Engineer: The target is a heavy metal transporter from the Patescibacteria group, possibly just one domain, and the site is a helical surface with adjoining loops.

Target sequence: MKKVTLKLNGMHCTSCSVLIDTVLEELPGVKSSKTSYADQKVEVEFDPNLVDTQQMVVAIQSEGYEATP

Starting minibinder: SFEEVFEKFKELFKKNKKKNKKIAKEYFLDQLKLYIKMIKKMKKRIKELKKLKGDKKTKKKIKRYKKRKAFIFNDFIKFIREMMEEEEEDEEQD

Backbone model:
Amino acid sequence: MKKVTLKLNGMHCTSCSVLIDTVLEELPGVKSSKTSYADQKVEVEFDPNLVDTQQMVVAIQSEGYEATP
Amino acid sequence: SFEEVFEKFKELFKKNKKKNKKIAKEYFLDQLKLYIKMIKKMKKRIKELKKLKGDKKTKKKIKRYKKRKAFIFNDFIKFIREMMEEEEEDEEQD
């Protein structure tokens, strides 16, 4: 398992963090997602054989937010 | 329903038109739309999970998503209260 922290943009409320965690947890290979509204960051623990950071970025973008590694 | 809350708050905002800046009005309306969208997204996810077979993992996921939907709804109510208080210049919070 690996951990990555992505910088987020477009989060306007704490509820956004719940939705981002939901969408990332739905990706195969993501073990956990901890989004911080205050820090505008998400920490993701994942299996690099099943998912990469670009898939995470795309998933976050699909919900209307921005993410950078 | 949150549609009823949304319409009620539009009426209140309209009544306080002279106290509001255009940018603050656009921000408030945009935030309301975001909350409604997030609640609908969680509702849809729960609905899709209910279509699957009812094994333990799926039932646990439904419970988790229901809790997340409730959190978003409560946060929406809190946002409305805070915005109404800001327009009235906080009555006694300090």

Analyst: All structures and binding effects here are computed rather than measured. The binder's first helix runs from target His12 past Leu19 to Glu26 and Glu63. Its second follows target Thr14, Ser15, Val18 and Thr22. Each candidate is compared with the parent, the best design so far.

Engineer: Is the candidate with p.Leu34Ile, p.Arg45Tyr, p.Arg68Ile and p.Phe71Ile a stronger or weaker binder?

Analyst: Far weaker, by prediction. In the parent, Arg45 forms salt bridges with target Glu26 and Glu63, and Arg68 with Glu25, while Leu34 and Phe71 supply packing. The candidate has no reliable placement. Removing positive charges opposite an acidic patch is a plausible cause, though no mutation is isolated.

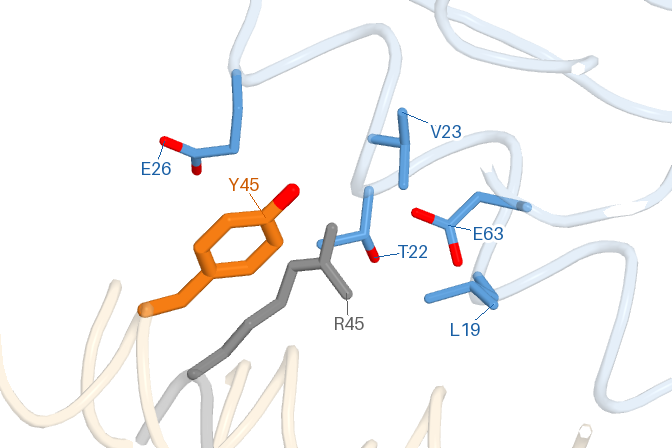
The p.Arg45Tyr mutation, old side chain gray and new orange, with target Thr22, Glu26 and Glu63 in blue. Dashes in these pictures mark polar contacts in a single prediction; only those that persist from model to model count as bonds in the text.

Engineer: Does combining p.Phe71Leu and p.Ile72Asp gain or lose affinity?

Analyst: It loses a great deal of predicted affinity. On the second helix, Phe71 rests against target Thr14, Ser15 and Val18, and Ile72 against Ser15. The new contacts are uncertain, but burying aspartate's charge there could be costly.

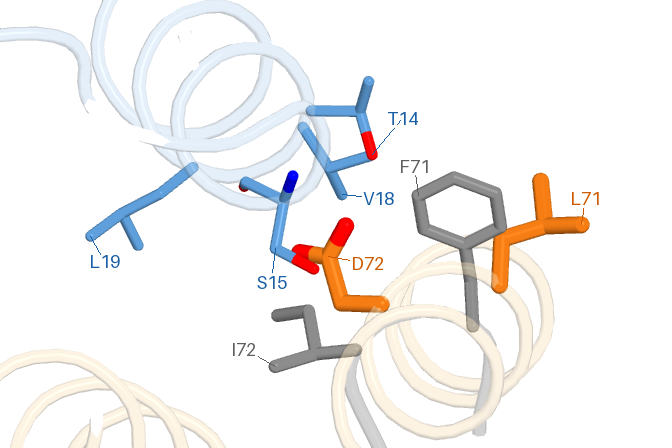
The p.Ile72Asp and p.Phe71Leu mutations overlaid on the parent's pose, near target Thr14, Ser15 and Val18.

Engineer: Any binding penalty from p.Tyr27His, p.Tyr35Asp, p.Lys41Arg and p.Arg64Lys?

Analyst: Yes, a predicted penalty, with no dependable bound structure. Binder Tyr27 and Arg64 make little or no contact, whereas Tyr35 meets target Cys13 and Lys41 meets Leu19 and Glu63. Arginine preserves lysine's charge, so losing the Tyr35 ring seems the likelier cause.

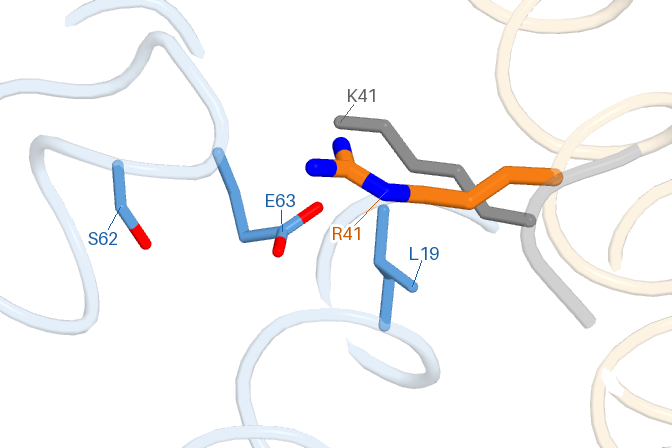
The p.Lys41Arg mutation overlaid on the parent's pose, near target Leu19 and Glu63.

Engineer: Does the candidate with p.Lys41Ser and p.Asp75Glu bind less well?

Analyst: No, it is expected to bind about as well. Ser41 gives up the salt bridge and only grazes target Leu19 and Glu63. Glu75 keeps the hydrogen bond to target Thr14 but loses that to Ser15. Neither lost interaction appears essential.

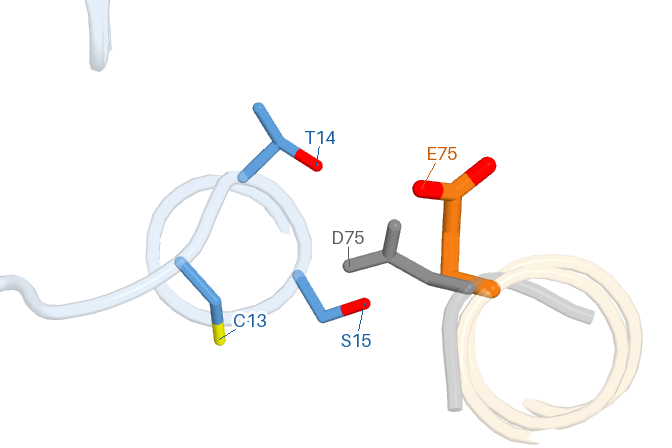
The p.Asp75Glu mutation beside target Thr14 and Ser15.

Engineer: I'm considering ordering p.Leu34Ala with p.Met38Val. Better or worse?

Analyst: Better; modelled binding improves, and this becomes the parent. Ala34 keeps target His12 and adds Cys13, while Val38 retains Ser15, Cys16 and Leu19. Binder Tyr35 now reaches target Ser15, and Lys37 target Tyr65, though Arg45 and Phe71 lose some packing. Together, the smaller side chains may let the first helix settle closer.

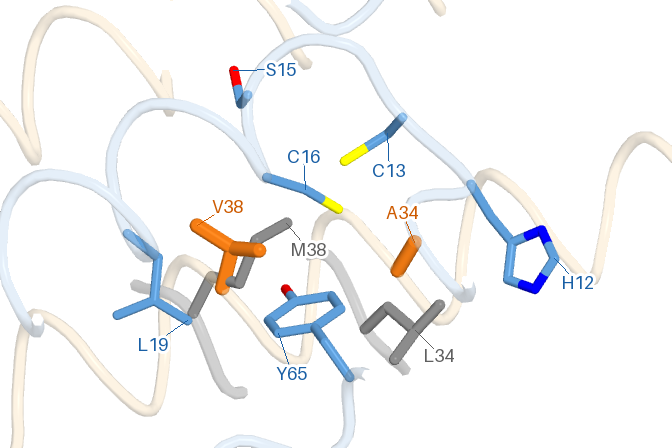
The p.Met38Val and p.Leu34Ala mutations with target His12, Cys13, Cys16 and Leu19.

Engineer: Are p.Ile72Val and p.Asp75Glu bad news for binding?

Analyst: Neither good nor bad, as predicted. Val72 still contacts target Ser15 and Val18. The longer Glu75 loses the hydrogen bonds to target Thr14 and Ser15, which may be worth little where water competes.

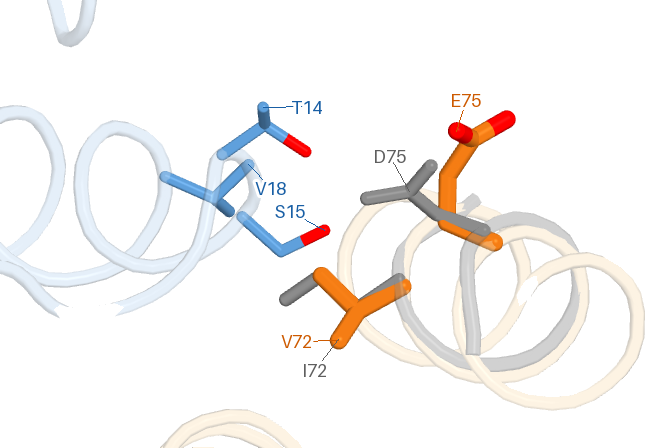
The p.Ile72Val and p.Asp75Glu mutations with target Thr14, Ser15 and Val18.

Engineer: Stronger or weaker with p.Tyr35Thr, p.Lys37Phe, p.Val38Ile and p.Tyr65Val?

Analyst: Much weaker in the prediction, with no clear docking position. In the parent, Tyr35 hydrogen-bonds to target Thr14, Lys37 lies against target Tyr65, and the binder's own Tyr65 hydrogen-bonds to target Glu26. Shortening both binder tyrosines could leave gaps, and Ile38 could crowd target Cys16, but the effects cannot be separated.

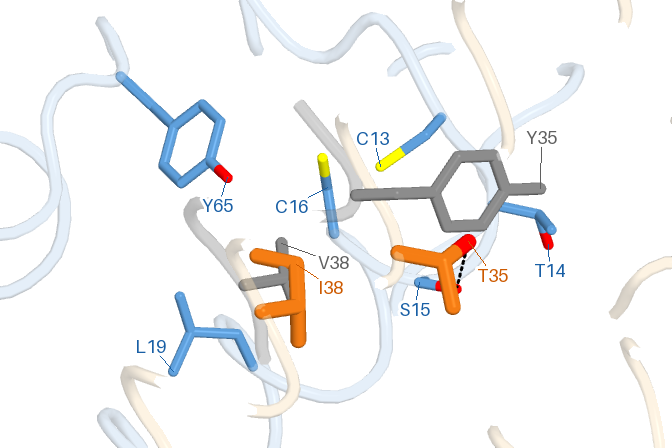
The p.Val38Ile and p.Tyr35Thr mutations with target Cys13, Thr14, Ser15 and Cys16.

Engineer: Do p.Asp30Arg, p.Met42Leu, p.Arg64Glu and p.Arg68Ser gain or lose affinity?

Analyst: Computed affinity falls sharply, and no convincing complex emerges. Binder Met42 and Arg68 both engage target Thr22 in the parent, while Asp30 and Arg64 are peripheral. Serine cannot replace the Arg68 salt bridge to target Glu25, and Glu64 may repel that same glutamate.

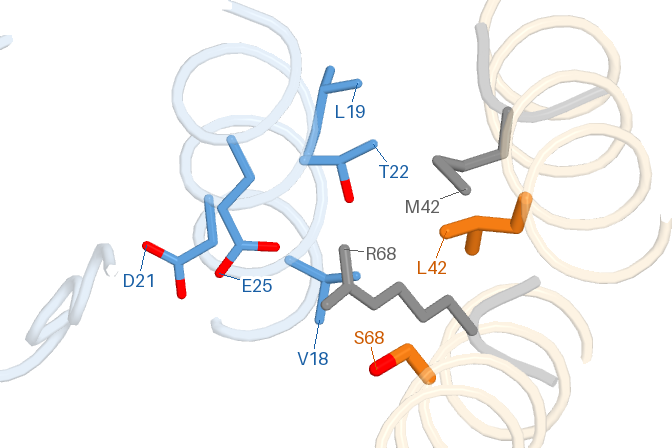
The p.Arg68Ser and p.Met42Leu mutations with target Val18, Thr22 and Glu25.

Engineer: Any penalty from p.Lys41Ser with p.Ile72Val?

Analyst: None predicted, and no bonus either. Ser41 stays against target Leu19 and replaces the Glu63 salt bridge with a hydrogen bond. Val72 keeps isoleucine's partners, so both positions seem to tolerate trimming.

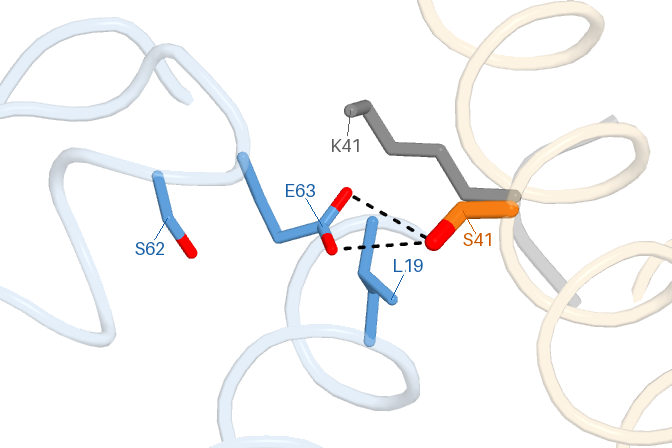
The p.Lys41Ser mutation beside target Leu19 and Glu63.

Engineer: With p.Met42Lys and p.Phe71Tyr, does it bind less well?

Analyst: Yes, far less well in the model. The parent's Met42 presses on target Thr22 and Phe71 on Val18; the candidate's contacts are unresolved. Tyrosine preserves the ring, so I suspect the charge replacing a hydrophobic methionine.

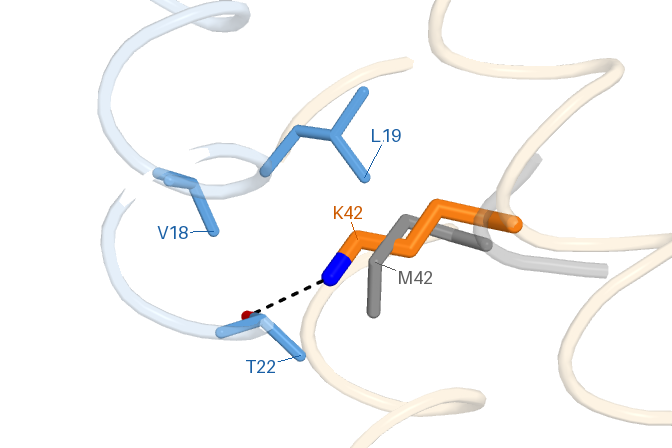
The p.Met42Lys mutation with target Val18, Leu19 and Thr22.

Engineer: Would p.Lys61Leu with p.Tyr65Trp be a better or worse one to order?

Analyst: Worse; predicted binding drops steeply. Leu61 contacts target Glu26 more fully than lysine does, but Trp65 loses the hydrogen bond to it and lies against target Leu19, Thr22 and Val23. Binder Ala34, Tyr35 and Lys37 also lose contacts, suggesting the bulkier ring may shift the whole binder.

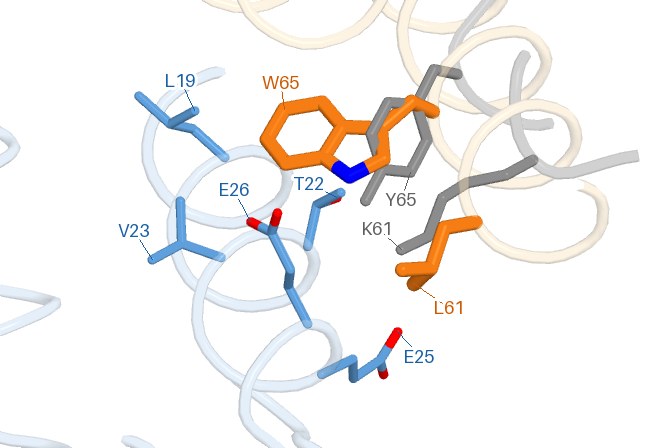
The p.Tyr65Trp and p.Lys61Leu mutations with target Leu19, Thr22, Val23 and Glu26.

Engineer: Are p.Val5Arg, p.Lys41Ser, p.Lys44Arg and p.Phe71Tyr bad news?

Analyst: No, good news for predicted binding, and all four enter the parent. Arg44 forms a salt bridge with target Glu63 that Lys44 lacks, while position 41 switches from salt bridge to hydrogen bond. Tyr71 keeps target Val18, and Arg5 has no stable contact. The rearrangement around Glu63 may help, but no single mutation earns the credit.

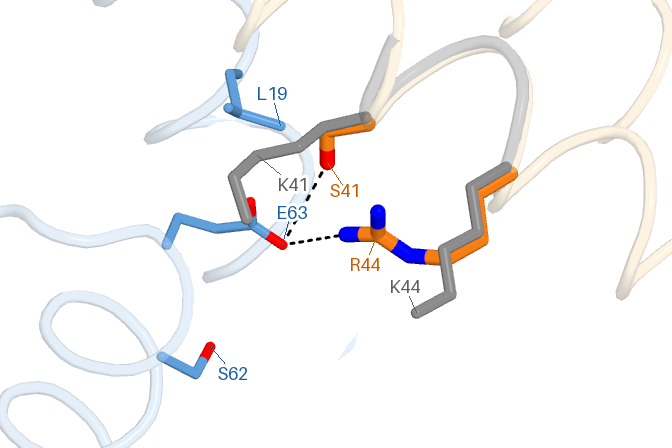
The p.Lys41Ser and p.Lys44Arg mutations with target Leu19 and Glu63.

Engineer: Is p.Arg64Leu with p.Ile72Val stronger or weaker than this parent?

Analyst: Neither, it is predicted about on par. Position 64 has no lasting contact either way. Val72 again keeps target Ser15 and Val18, although binder Val38 loses touch with Ser15.

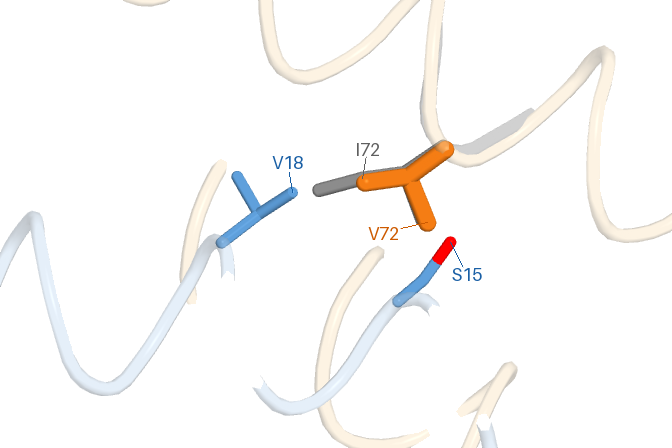
The p.Ile72Val mutation beside target Ser15 and Val18.

Engineer: Is affinity gained or lost with p.Arg44Lys and p.Ile72Met?

Analyst: Neither; expected affinity is about unchanged. Lys44 loses the bridge to target Glu63, while Met72 adds target Leu19 to isoleucine's contacts. Either these offset each other or the bridge matters little. The parent stays.

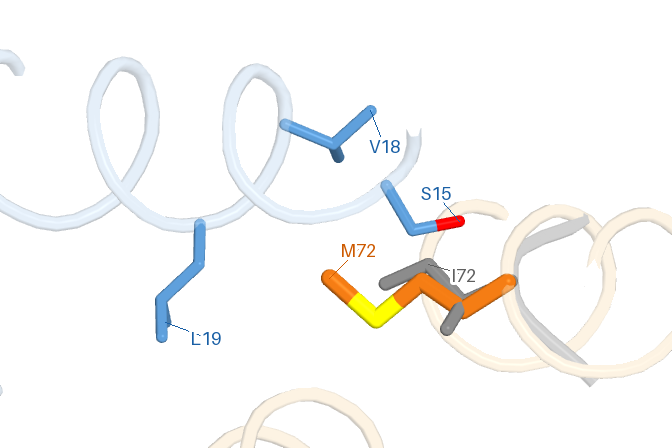
The p.Ile72Met mutation with target Ser15, Val18 and Leu19.

Engineer: Any penalty from p.Asp30Ile and p.Gly54Gln?

Analyst: None; it's a predicted bonus, and both carry forward. Asp30 only brushes target His12, whereas Ile30 packs against it. Loop position 54 makes no consistent contact, so the added nonpolar surface on histidine is the likelier, though unisolated, explanation.

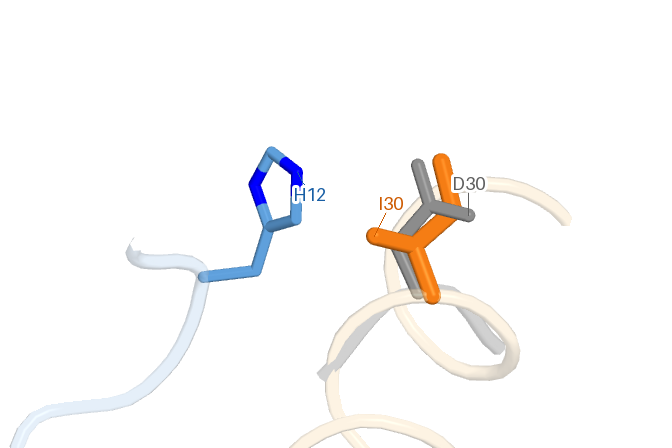
The p.Asp30Ile mutation beside target His12.

Engineer: Does the candidate with p.Gln31Asp and p.Lys37Ile bind less well?

Analyst: Yes, much less well, as computed. Ile37 loses lysine's hydrogen bond to the target Glu63 backbone and its packing on target Tyr65. Asp31 loses a faint contact with target Cys13, and binder Tyr35 no longer bonds to Thr14. Isoleucine's shorter reach and lack of a polar tip may matter, as may the new negative charge.

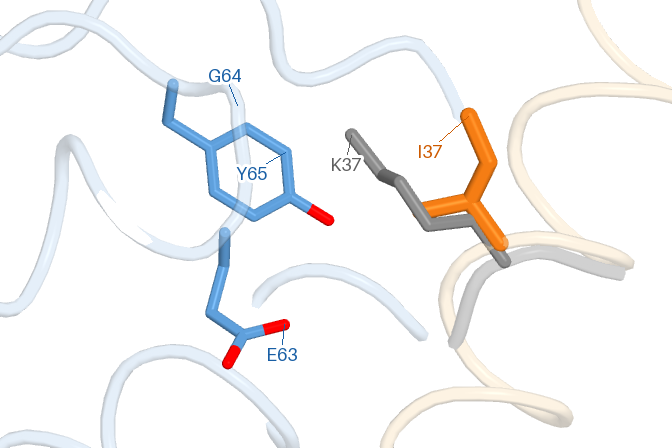
The p.Lys37Ile mutation with target Glu63, Gly64 and Tyr65.

Engineer: Which design is best overall?

Analyst: The one carrying p.Val5Arg, p.Asp30Ile, p.Leu34Ala, p.Met38Val, p.Lys41Ser, p.Lys44Arg, p.Gly54Gln and p.Phe71Tyr. It is predicted to bind far better than the start, with a confidently modelled interface.

Its sequence: SFEERFEKFKELFKKNKKKNKKIAKEYFLIQLKAYIKVIKSMKRRIKELKKLKQDKKTKKKIKRYKKRKAYIFNDFIKFIREMMEEEEEDEEQD

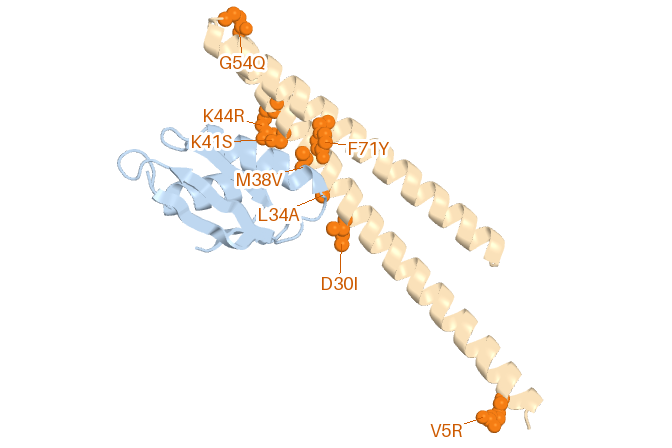
The final complex, target pale blue and binder pale orange, with side chains that differ from the start as orange spheres.

Engineer: What does this target want from a binder?

Analyst: Along target His12 to Leu19, the predictions favor hydrophobic Ile30, small Ala34 and Val38, and aromatic Tyr35. Target Val18 and Thr22 suit Met42, an aromatic ring at 71 and a nonpolar residue at 72. Around target Glu25, Glu26 and Glu63, they favor keeping positive Lys37, Arg45 and Arg68, plus the binder's hydrogen-bonding Tyr65. Binder positions 41, 44 and 75 allow some variation. Judging from combined mutations, they disfavor charges at 35, 42 or 72, tryptophan or valine at 65, and removing the positive charges at 37, 45 or 68.